What One Designed Minibinder Teaches About an Hpt Domain Surface

Our target is the Hpt domain-containing protein from Cohaesibacter, and the binder is an 87-residue minibinder.

Target: MIERLRALIARHCETLRRELVEIELSIDTLCQDPEASDELKRHVIARSHKLKGGSGTIGFKDISASAARLERLLKMTLEISGPVADETLTEIRKEKETLADLIGAVRPEQSGLFDVQLPTSPSSGPNRLADDDGQTKLRSAS
Starting binder: HLSRKERLQQKAMKLIEKDPLVVALIKASPIRRKVLLRFLDWVSTMEEDLTEAEIQEQLEELVFFFKARIIKLANAGDKDEAEEDDQ

This is the structural model for those sequences.
Amino acid sequence: MIERLRALIARHCETLRRELVEIELSIDTLCQDPEASDELKRHVIARSHKLKGGSGTIGFKDISASAARLERLLKMTLEISGPVADETLTEIRKEKETLADLIGAVRPEQSGLFDVQLPTSPSSGPNRLADDDGQTKLRSAS
Amino acid sequence: HLSRKERLQQKAMKLIEKDPLVVALIKASPIRRKVLLRFLDWVSTMEEDLTEAEIQEQLEELVFFFKARIIKLANAGDKDEAEEDDQ
Repeated sequence: MIERLRALIARHCETLRRELVEIELSIDTLCQDPEASDELKRHVIARSHKLKGGSGTIGFKDISASAARLERLLKMTLEISGPVADETLTEIRKEKETLADLIGAVRPEQSGLFDVQLPTSPSSGPNRLADDDGQTKLRSAS
Repeated sequence: HLSRKERLQQKAMKLIEKDPLVVALIKASPIRRKVLLRFLDWVSTMEEDLTEAEIQEQLEELVFFFKARIIKLANAGDKDEAEEDDQ
């Protein structure tokens, strides 16, 4: 159980790295065009929101907090019509760098879930000495 | 008739409800209920181009992480982990 949880955490560290690449590309595009479309902004907001939820779920609080700050900064760009202020772009770039540093250094041991022991109830696994198949009546009817 | 978002959330809830300990821990704390709601909201953002088998596999994996998070919160007395309220 703990080894399964740790293996899943390690796999998701790779997922975080891939998500970062997409976010970085989108932010670089947004920062090079002060009149970037609202569609691009919403896309990066959605990806940042997804990264916030995903990293939080797998136990990386610092990554989740950085993604949340990035999401908030990006949402500000939609609240004000017109070109994104240089000051806001600077804060977005800075938070992107923070997020990149955190994900670039990510290791499974940094997850708050790494050492959690799930109280595996044997009744869940040996619900029955195969009595999950004891519902054979339903199978024979199907 | 359930939307895709509602179907994903319902599937996740069914998986969670199979673990009576985790259910009891969620019911005992408003903080853990908030964590559940944020988790369900995030689950609804799952990729759209997945087969039903892939969806089920990913949901089982995500629920596994969620259960671990609930147990950690309960062991820590709900400290600090709930400060990340959704905007």

Every structure and every change in binding described here is computed, taken from how a structure prediction model scores the interface, and none of it is measured.

The first mutant is Glu61Asp + Ile71Arg, two replacements on the binder's helix 4. It scores far below the working design, which stays as it was. In that design, the binder's Glu61 rests against target Leu8, forms a salt bridge with Arg11 and hydrogen-bonds to His12, while Ile71 sits among Val116, Leu118 and Pro119. The mutant's predicted placement is too uncertain to read new contacts from. One likely problem is charge: arginine at 71 puts a positive group where a greasy side chain had greasy neighbors. Glu61Asp keeps its negative charge, but the pair doesn't tell us what it does alone.

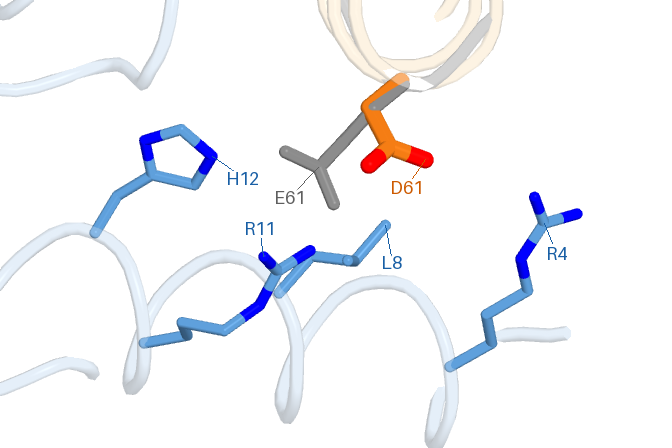
Close-up of Glu61Asp laid onto the earlier design's pose, with the old side chain gray, the new one orange and target residues Arg4, Leu8, Arg11 and His12 blue. Throughout, dashed lines are the polar contacts of just the one model drawn; only those that persist from model to model count as bonds in the text.

Next comes Phe39Tyr + Leu62Arg, on helices 3 and 4 of the binder. This mutant scores far above the working design, so Tyr39 and Arg62 are both carried forward. The local contacts don't explain it. Phe39 had leaned on target Thr57, and Tyr39 keeps only a slight touch there. Leu62 had grazed the same threonine, and Arg62 now lies near target Lys50, a pairing of like charges that should not help. Elsewhere, binder Trp42 gains Ile58 and Thr45 gains Lys50, while Glu61 loses its hydrogen bond to His12. The gain belongs to the pair, and its cause stays open.

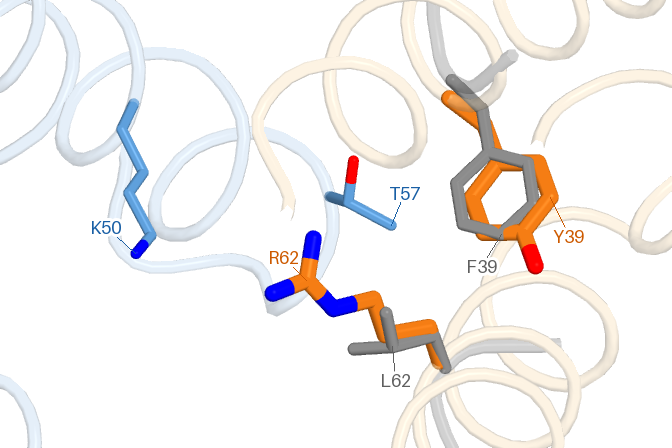
Close-up of Leu62Arg and Phe39Tyr beside target residues Lys50 and Thr57.

Now take Arg69Asp + Glu83Arg, on helices 4 and 5. The mutant scores below the working design, and neither replacement is kept. Arg69 had lain along target Thr57; the shorter Asp69 only brushes Thr57 and Leu113. Arg83 does make a new contact, with target Lys61, where Glu83 had no lasting one. But that sets two positive side chains side by side, which probably earns little. The whole pose also shifts, so the drop can't be pinned on either position.

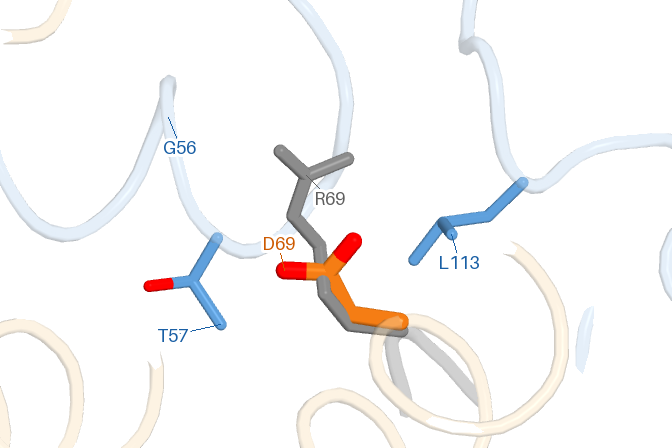
Close-up of Arg69Asp with target residues Gly56, Thr57 and Leu113.

Trp42Gln + Glu61Trp puts a polar side chain on helix 3 and a large aromatic one on helix 4. It scores far below the working design. Binder Trp42 had covered target Gly53, Gly54, Thr57 and Ile58, and Glu61 had held Arg11 by a salt bridge while touching Leu8. No trustworthy placement comes out for the mutant, so its new contacts can't be described. A fair inference is that it gives up both a broad aromatic surface and a charge match at once. Trp42 and Glu61 remain.

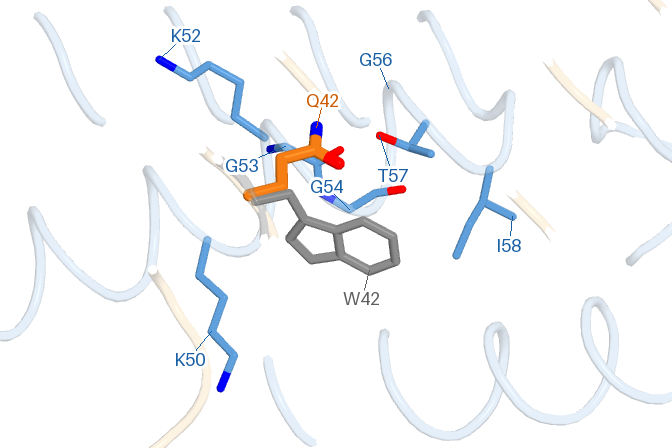
Close-up of Trp42Gln laid onto the earlier design's pose, with target residues Lys50, Lys52, Gly53, Gly54, Gly56, Thr57 and Ile58.

The following mutant is Asp41Gly + Lys72Asp, again on helices 3 and 4. It scores far below the working design and is set aside. Asp41 had hydrogen-bonded to target His49. Lys72 had hydrogen-bonded to the backbone of target Gly112 and lain against Leu113 and Val116. Glycine has no side chain to reach His49, and aspartate is shorter than lysine and opposite in charge, so both anchors were probably weakened. The model again gives no dependable pose, and the two losses can't be separated.

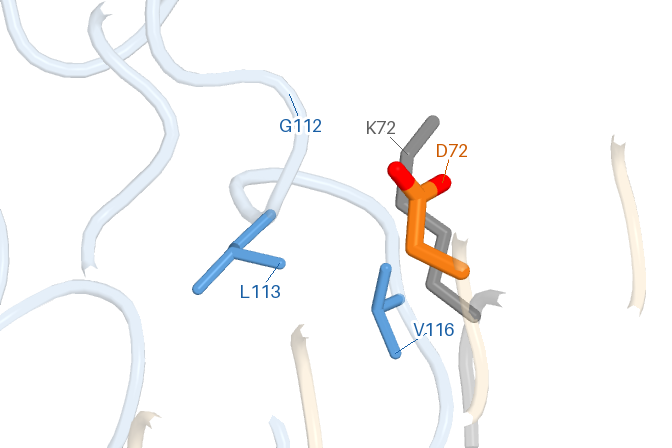
Close-up of Lys72Asp near target residues Gly112, Leu113 and Val116.

Trp42Ser + Gln87Tyr returns to helix 3 and adds a change at the binder's last residue. The result scores far below the working design. Ser42 keeps no lasting contact with the target, so the surface over Gly53, Gly54, Thr57 and Ile58 is lost. Tyr87, meanwhile, trades Gln87's contact with target Lys52 for a hydrogen bond to the backbone of Lys61 and contacts with Ser64 and Ala65. The pose shifts, and Asp41 loses its hydrogen bond to His49. The new contacts at the tail evidently don't make up for what goes missing, most likely the tryptophan's bulk. Both original residues stay.

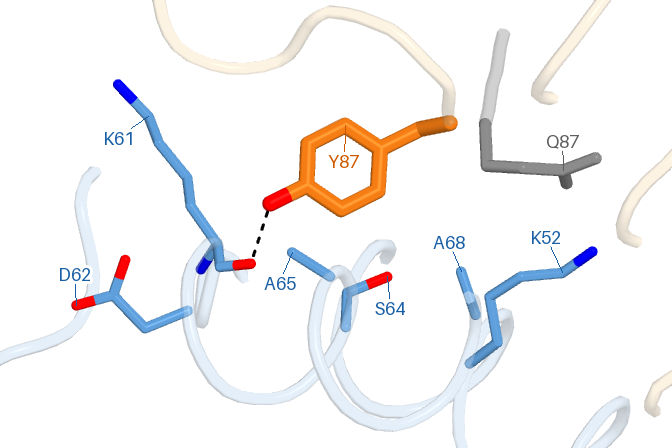
Close-up of Gln87Tyr with target residues Lys52, Lys61, Asp62, Ser64, Ala65 and Ala68.

Glu47Asp + Glu61Asp shortens two acids, one in a loop and one on helix 4. This mutant scores above the working design, and Asp47 and Asp61 are carried forward. Glu47 had paired with target Lys50 but also sat near target Glu19, a like charge. Asp47 pairs with both Arg47 and Lys50 of the target, and the clash with Glu19 is gone. Asp61 keeps Leu8 and Arg11 and adds a salt bridge with Arg4. Better charge matching is the natural reading, though the pose also moves and the two changes are not separated.

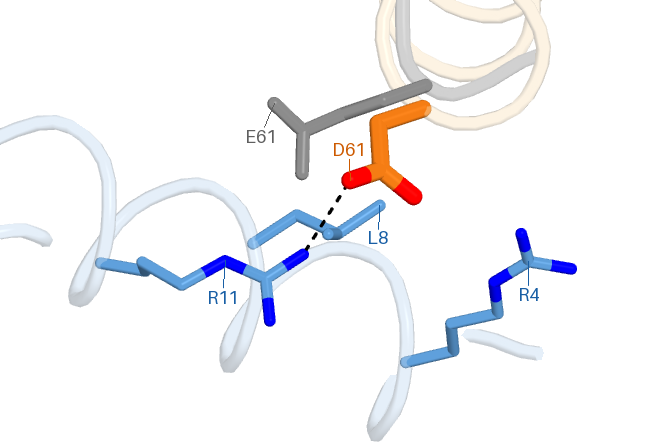
Close-up of Glu61Asp with target residues Arg4, Leu8 and Arg11.

Asp61Gly + Phe64Ile trims two neighboring positions on helix 4. It scores level with the working design, which is therefore kept. Gly61 gives up the salt bridges with target Arg4 and Arg11 and only grazes Leu8. Ile64 still covers Arg4, Leu5 and Leu8, losing just Leu118. It is surprising that two salt bridges can go at so little predicted cost. Perhaps the shifted pose or the isoleucine compensates, but the contacts don't settle it.

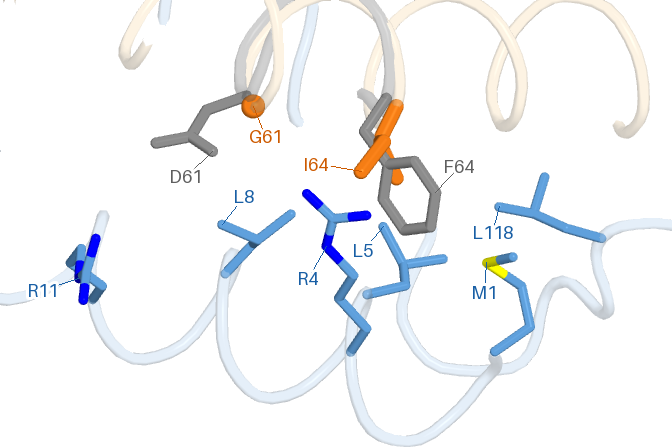
Close-up of Phe64Ile and Asp61Gly with target residues Met1, Arg4, Leu5, Leu8, Arg11 and Leu118.

With Asp61Tyr + Phe65Leu, position 61 becomes aromatic and position 65 loses its ring. The mutant scores far below the working design. Phe65 had been buried among target Leu5, Leu8, Ile9, Ile58 and Leu113, and Asp61 had bridged Arg4 and Arg11. The mutant has no reliable placement to compare. Tyrosine carries no negative charge to offer the two arginines, and leucine fills less of a greasy pocket; either could contribute. Asp61 and Phe65 stay.

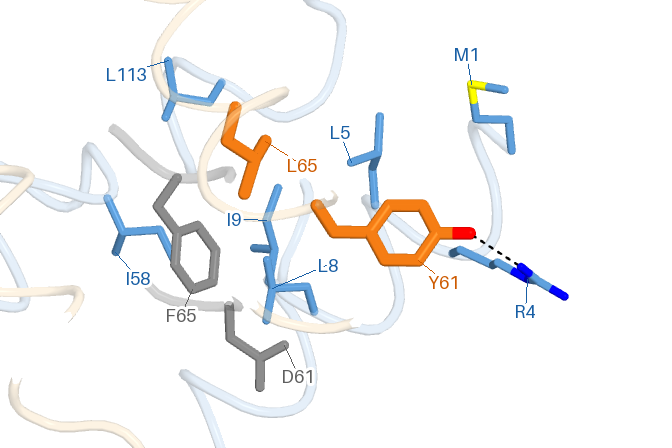
Close-up of Phe65Leu and Asp61Tyr with target residues Met1, Arg4, Leu5, Leu8, Ile9, Ile58 and Leu113.

Asp47Ile + Arg62Trp swaps two charged residues for greasy ones. It scores far below the working design, so the charged pair remains. Trp62 does find contacts, with target His12, Thr57 and Ile58. Ile47 finds none that last, and the salt bridges with Arg47 and Lys50 vanish. As the pose shifts, Asp41 lets go of His49 and Trp42 loses Thr57, although Asp49 picks up Lys50. Losing a negative charge beside two basic residues is a plausible cause, but Trp62 may be displacing its neighbors too.

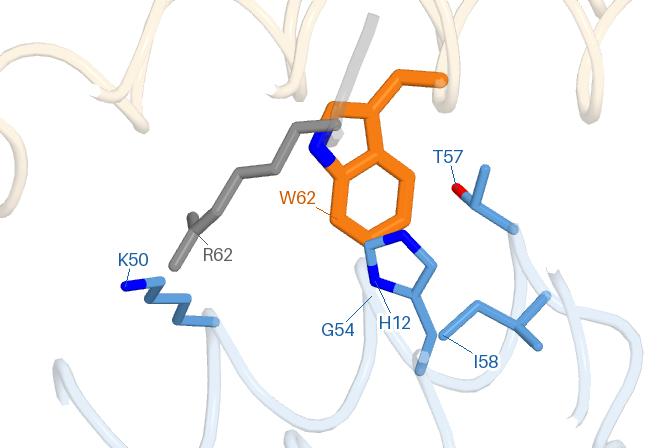
Close-up of Arg62Trp with target residues His12, Lys50, Gly54, Thr57 and Ile58.

Ala68Phe + Glu81Gln enlarges a small residue on helix 4 and neutralizes an acid on helix 5. The mutant scores below the working design. Position 81 has no lasting contact with the target before or after, so attention falls on 68. Phe68 touches more of the target than Ala68 did: Met1, Val116 and Leu118 as well as Leu5 and Leu113. Yet Phe64 loses Leu118, Phe65 loses Leu113, and Lys72 loses its hydrogen bond to the backbone of Gly112. The added bulk seems to crowd its neighbors. Ala68 and Glu81 are retained.

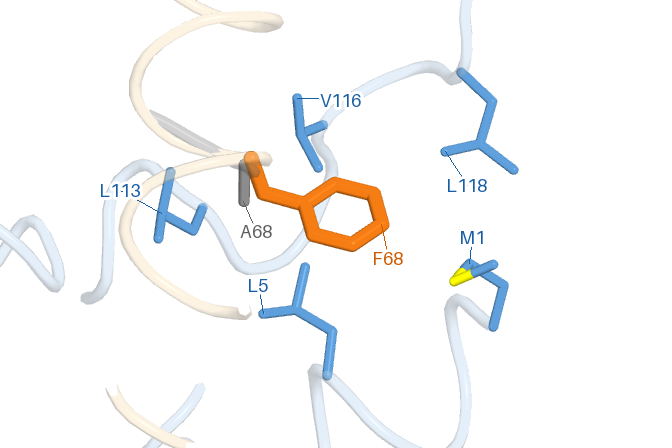
Close-up of Ala68Phe, the old binder laid onto the new pose, with target residues Met1, Leu5, Leu113, Val116 and Leu118.

Asp61Trp + Phe65Met tries another aromatic at 61 and a flexible side chain at 65. It scores far below the working design. Trp61 lies against target Leu8 and Arg11, but its salt bridges with Arg4 and Arg11 are gone. Met65 holds Leu5, Leu8, Ile9 and Ile58 and drops only Leu113, which Lys72 now touches. With most of the greasy contacts intact, the missing negative charge is the likelier suspect, though the pose shifts and the pair is never split. Neither replacement is carried on.

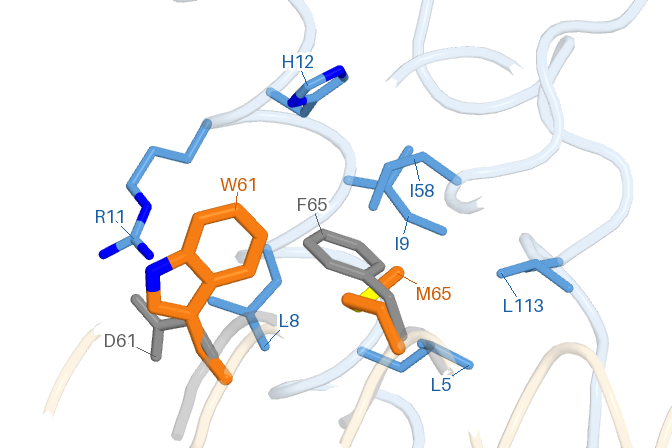
Close-up of Phe65Met and Asp61Trp with target residues Leu5, Leu8, Ile9, Arg11, His12, Ile58 and Leu113.

In Trp42Asn + Phe64Tyr, helix 3 loses its tryptophan and helix 4 gains a hydroxyl. The mutant scores far below the working design. Tyr64 touches the same target residues as Phe64: Arg4, Leu5, Leu8 and Leu118. Asn42, by contrast, only skims Gly53 and Thr57. The pose shifts, and Asp41 parts from His49. The small polar side chain at 42 probably costs more, since 64 looks unchanged, but that is an inference. The working design keeps Trp42 and Phe64.

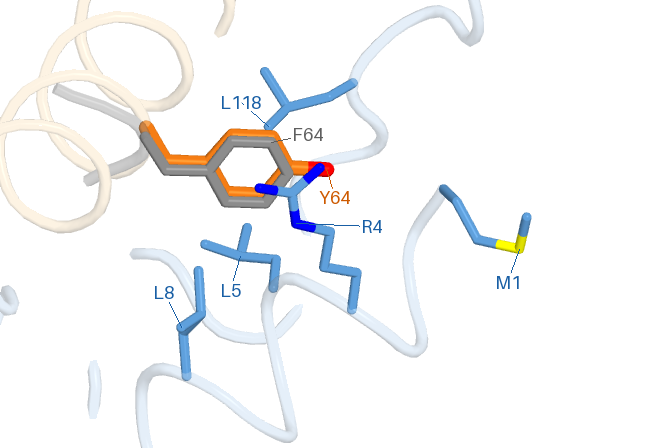
Close-up of Phe64Tyr with target residues Met1, Arg4, Leu5, Leu8 and Leu118.

Asp61Gly + Phe65Leu combines two replacements already seen with other partners. Together they score below the working design. Gly61 loses both arginine salt bridges and only skims target Leu8. Leu65 keeps Leu8 and Ile58 but lets go of Leu5, Ile9 and Leu113. Asp61Gly came through level beside Phe64Ile, so the smaller side chain at 65 is a reasonable suspect here, though not a proven one. Asp61 and Phe65 hold their places.

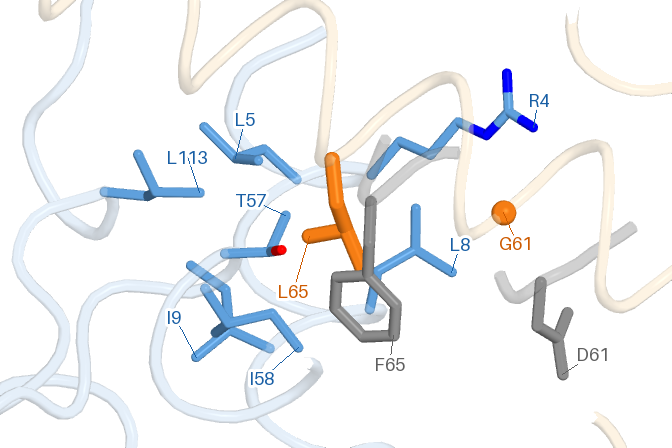
Close-up of Phe65Leu and Asp61Gly with target residues Arg4, Leu5, Leu8, Ile9, Thr57, Ile58 and Leu113.

Glu60Val + Phe64Val places two valines on helix 4. This mutant scores above the working design, and both are carried forward. The contacts don't say why. Val60 grazes target Arg4 just as Glu60 did, and Val64 touches only Leu8, where Phe64 had also reached Arg4, Leu5 and Leu118. The pose shifts, so the benefit may lie in the overall fit. It is a useful reminder that fewer contacts at one position need not mean a weaker predicted interface.

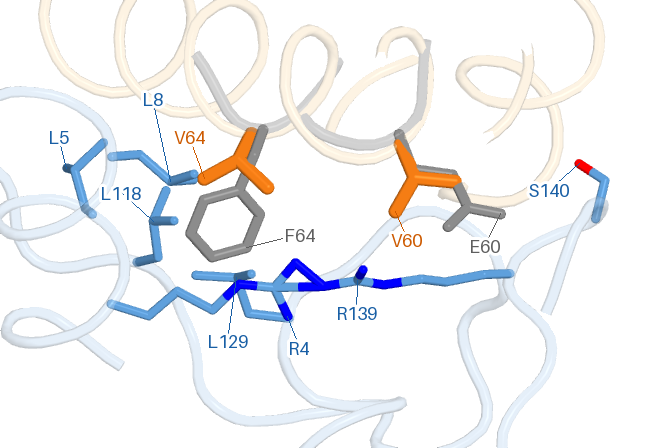
Close-up of Phe64Val and Glu60Val, the old binder laid onto the new pose, with target residues Arg4, Leu5, Leu8, Leu118, Leu129, Arg139 and Ser140.

Glu57Trp + Asp61Glu adds an aromatic on helix 4 and restores the longer acid at 61. It scores below the working design, so neither is adopted. Trp57 only grazes target Arg11, where Glu57 had no lasting contact. Glu61 keeps Leu8 and Arg11 but loses the salt bridge with Arg4. Phe65 also loses Leu113, and Ala68 loses Val116. One fewer charge pair fits the lower score, but the shifted pose and Trp57 may matter as well.

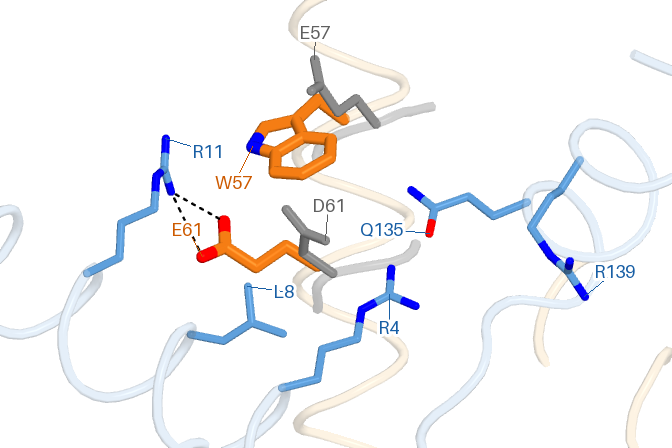
Close-up of Asp61Glu and Glu57Trp with target residues Arg4, Leu8, Arg11, Gln135 and Arg139.

The best design overall is therefore the one carrying Phe39Tyr, Leu62Arg, Glu47Asp, Glu61Asp, Glu60Val and Phe64Val. It scores far above the starting binder.

Final binder: HLSRKERLQQKAMKLIEKDPLVVALIKASPIRRKVLLRYLDWVSTMDEDLTEAEIQEQLVDRVVFFKARIIKLANAGDKDEAEEDDQ

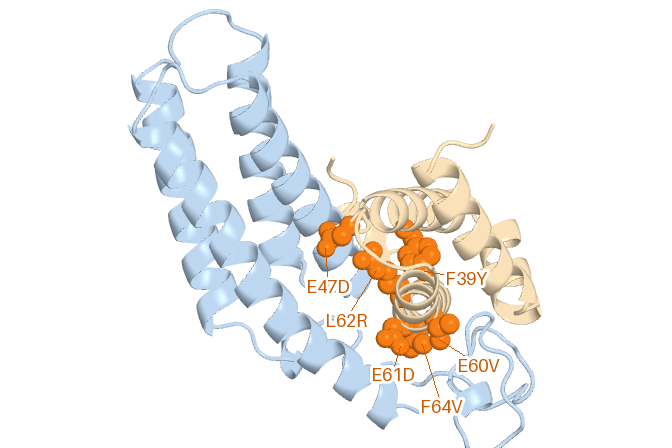
The whole final complex, with the target pale blue, the binder pale orange and the side chains that differ from the start shown as orange spheres.

So what does this target want, as far as the predictions go? They favor a large aromatic at binder position 42, over target Gly53, Gly54, Thr57 and Ile58. Glutamine, serine and asparagine there all came with large drops, each alongside another change. They favor phenylalanine at 65, in the greasy patch around Leu5, Leu8, Ile9, Ile58 and Leu113; leucine and methionine scored lower, always with 61 changed too.

Near the target's basic residues, they favor short acids: Asp47 by Lys50, and Asp61 by Arg4 and Arg11. Tyrosine and tryptophan at 61 went with large drops, but glycine once came through level, so that acid looks helpful rather than essential. Asp41 by His49 and Lys72 by Gly112 are worth keeping, though they were only tested together.

Position 64 tolerates a smaller greasy side chain, and valine sits in the best design. Position 68 seems to prefer staying small. Avoid reversing the charge at 69 or placing arginine at 71, with the caution that each was tried once, in company. And don't judge a replacement by its new contacts alone: several mutants gained some and still scored lower.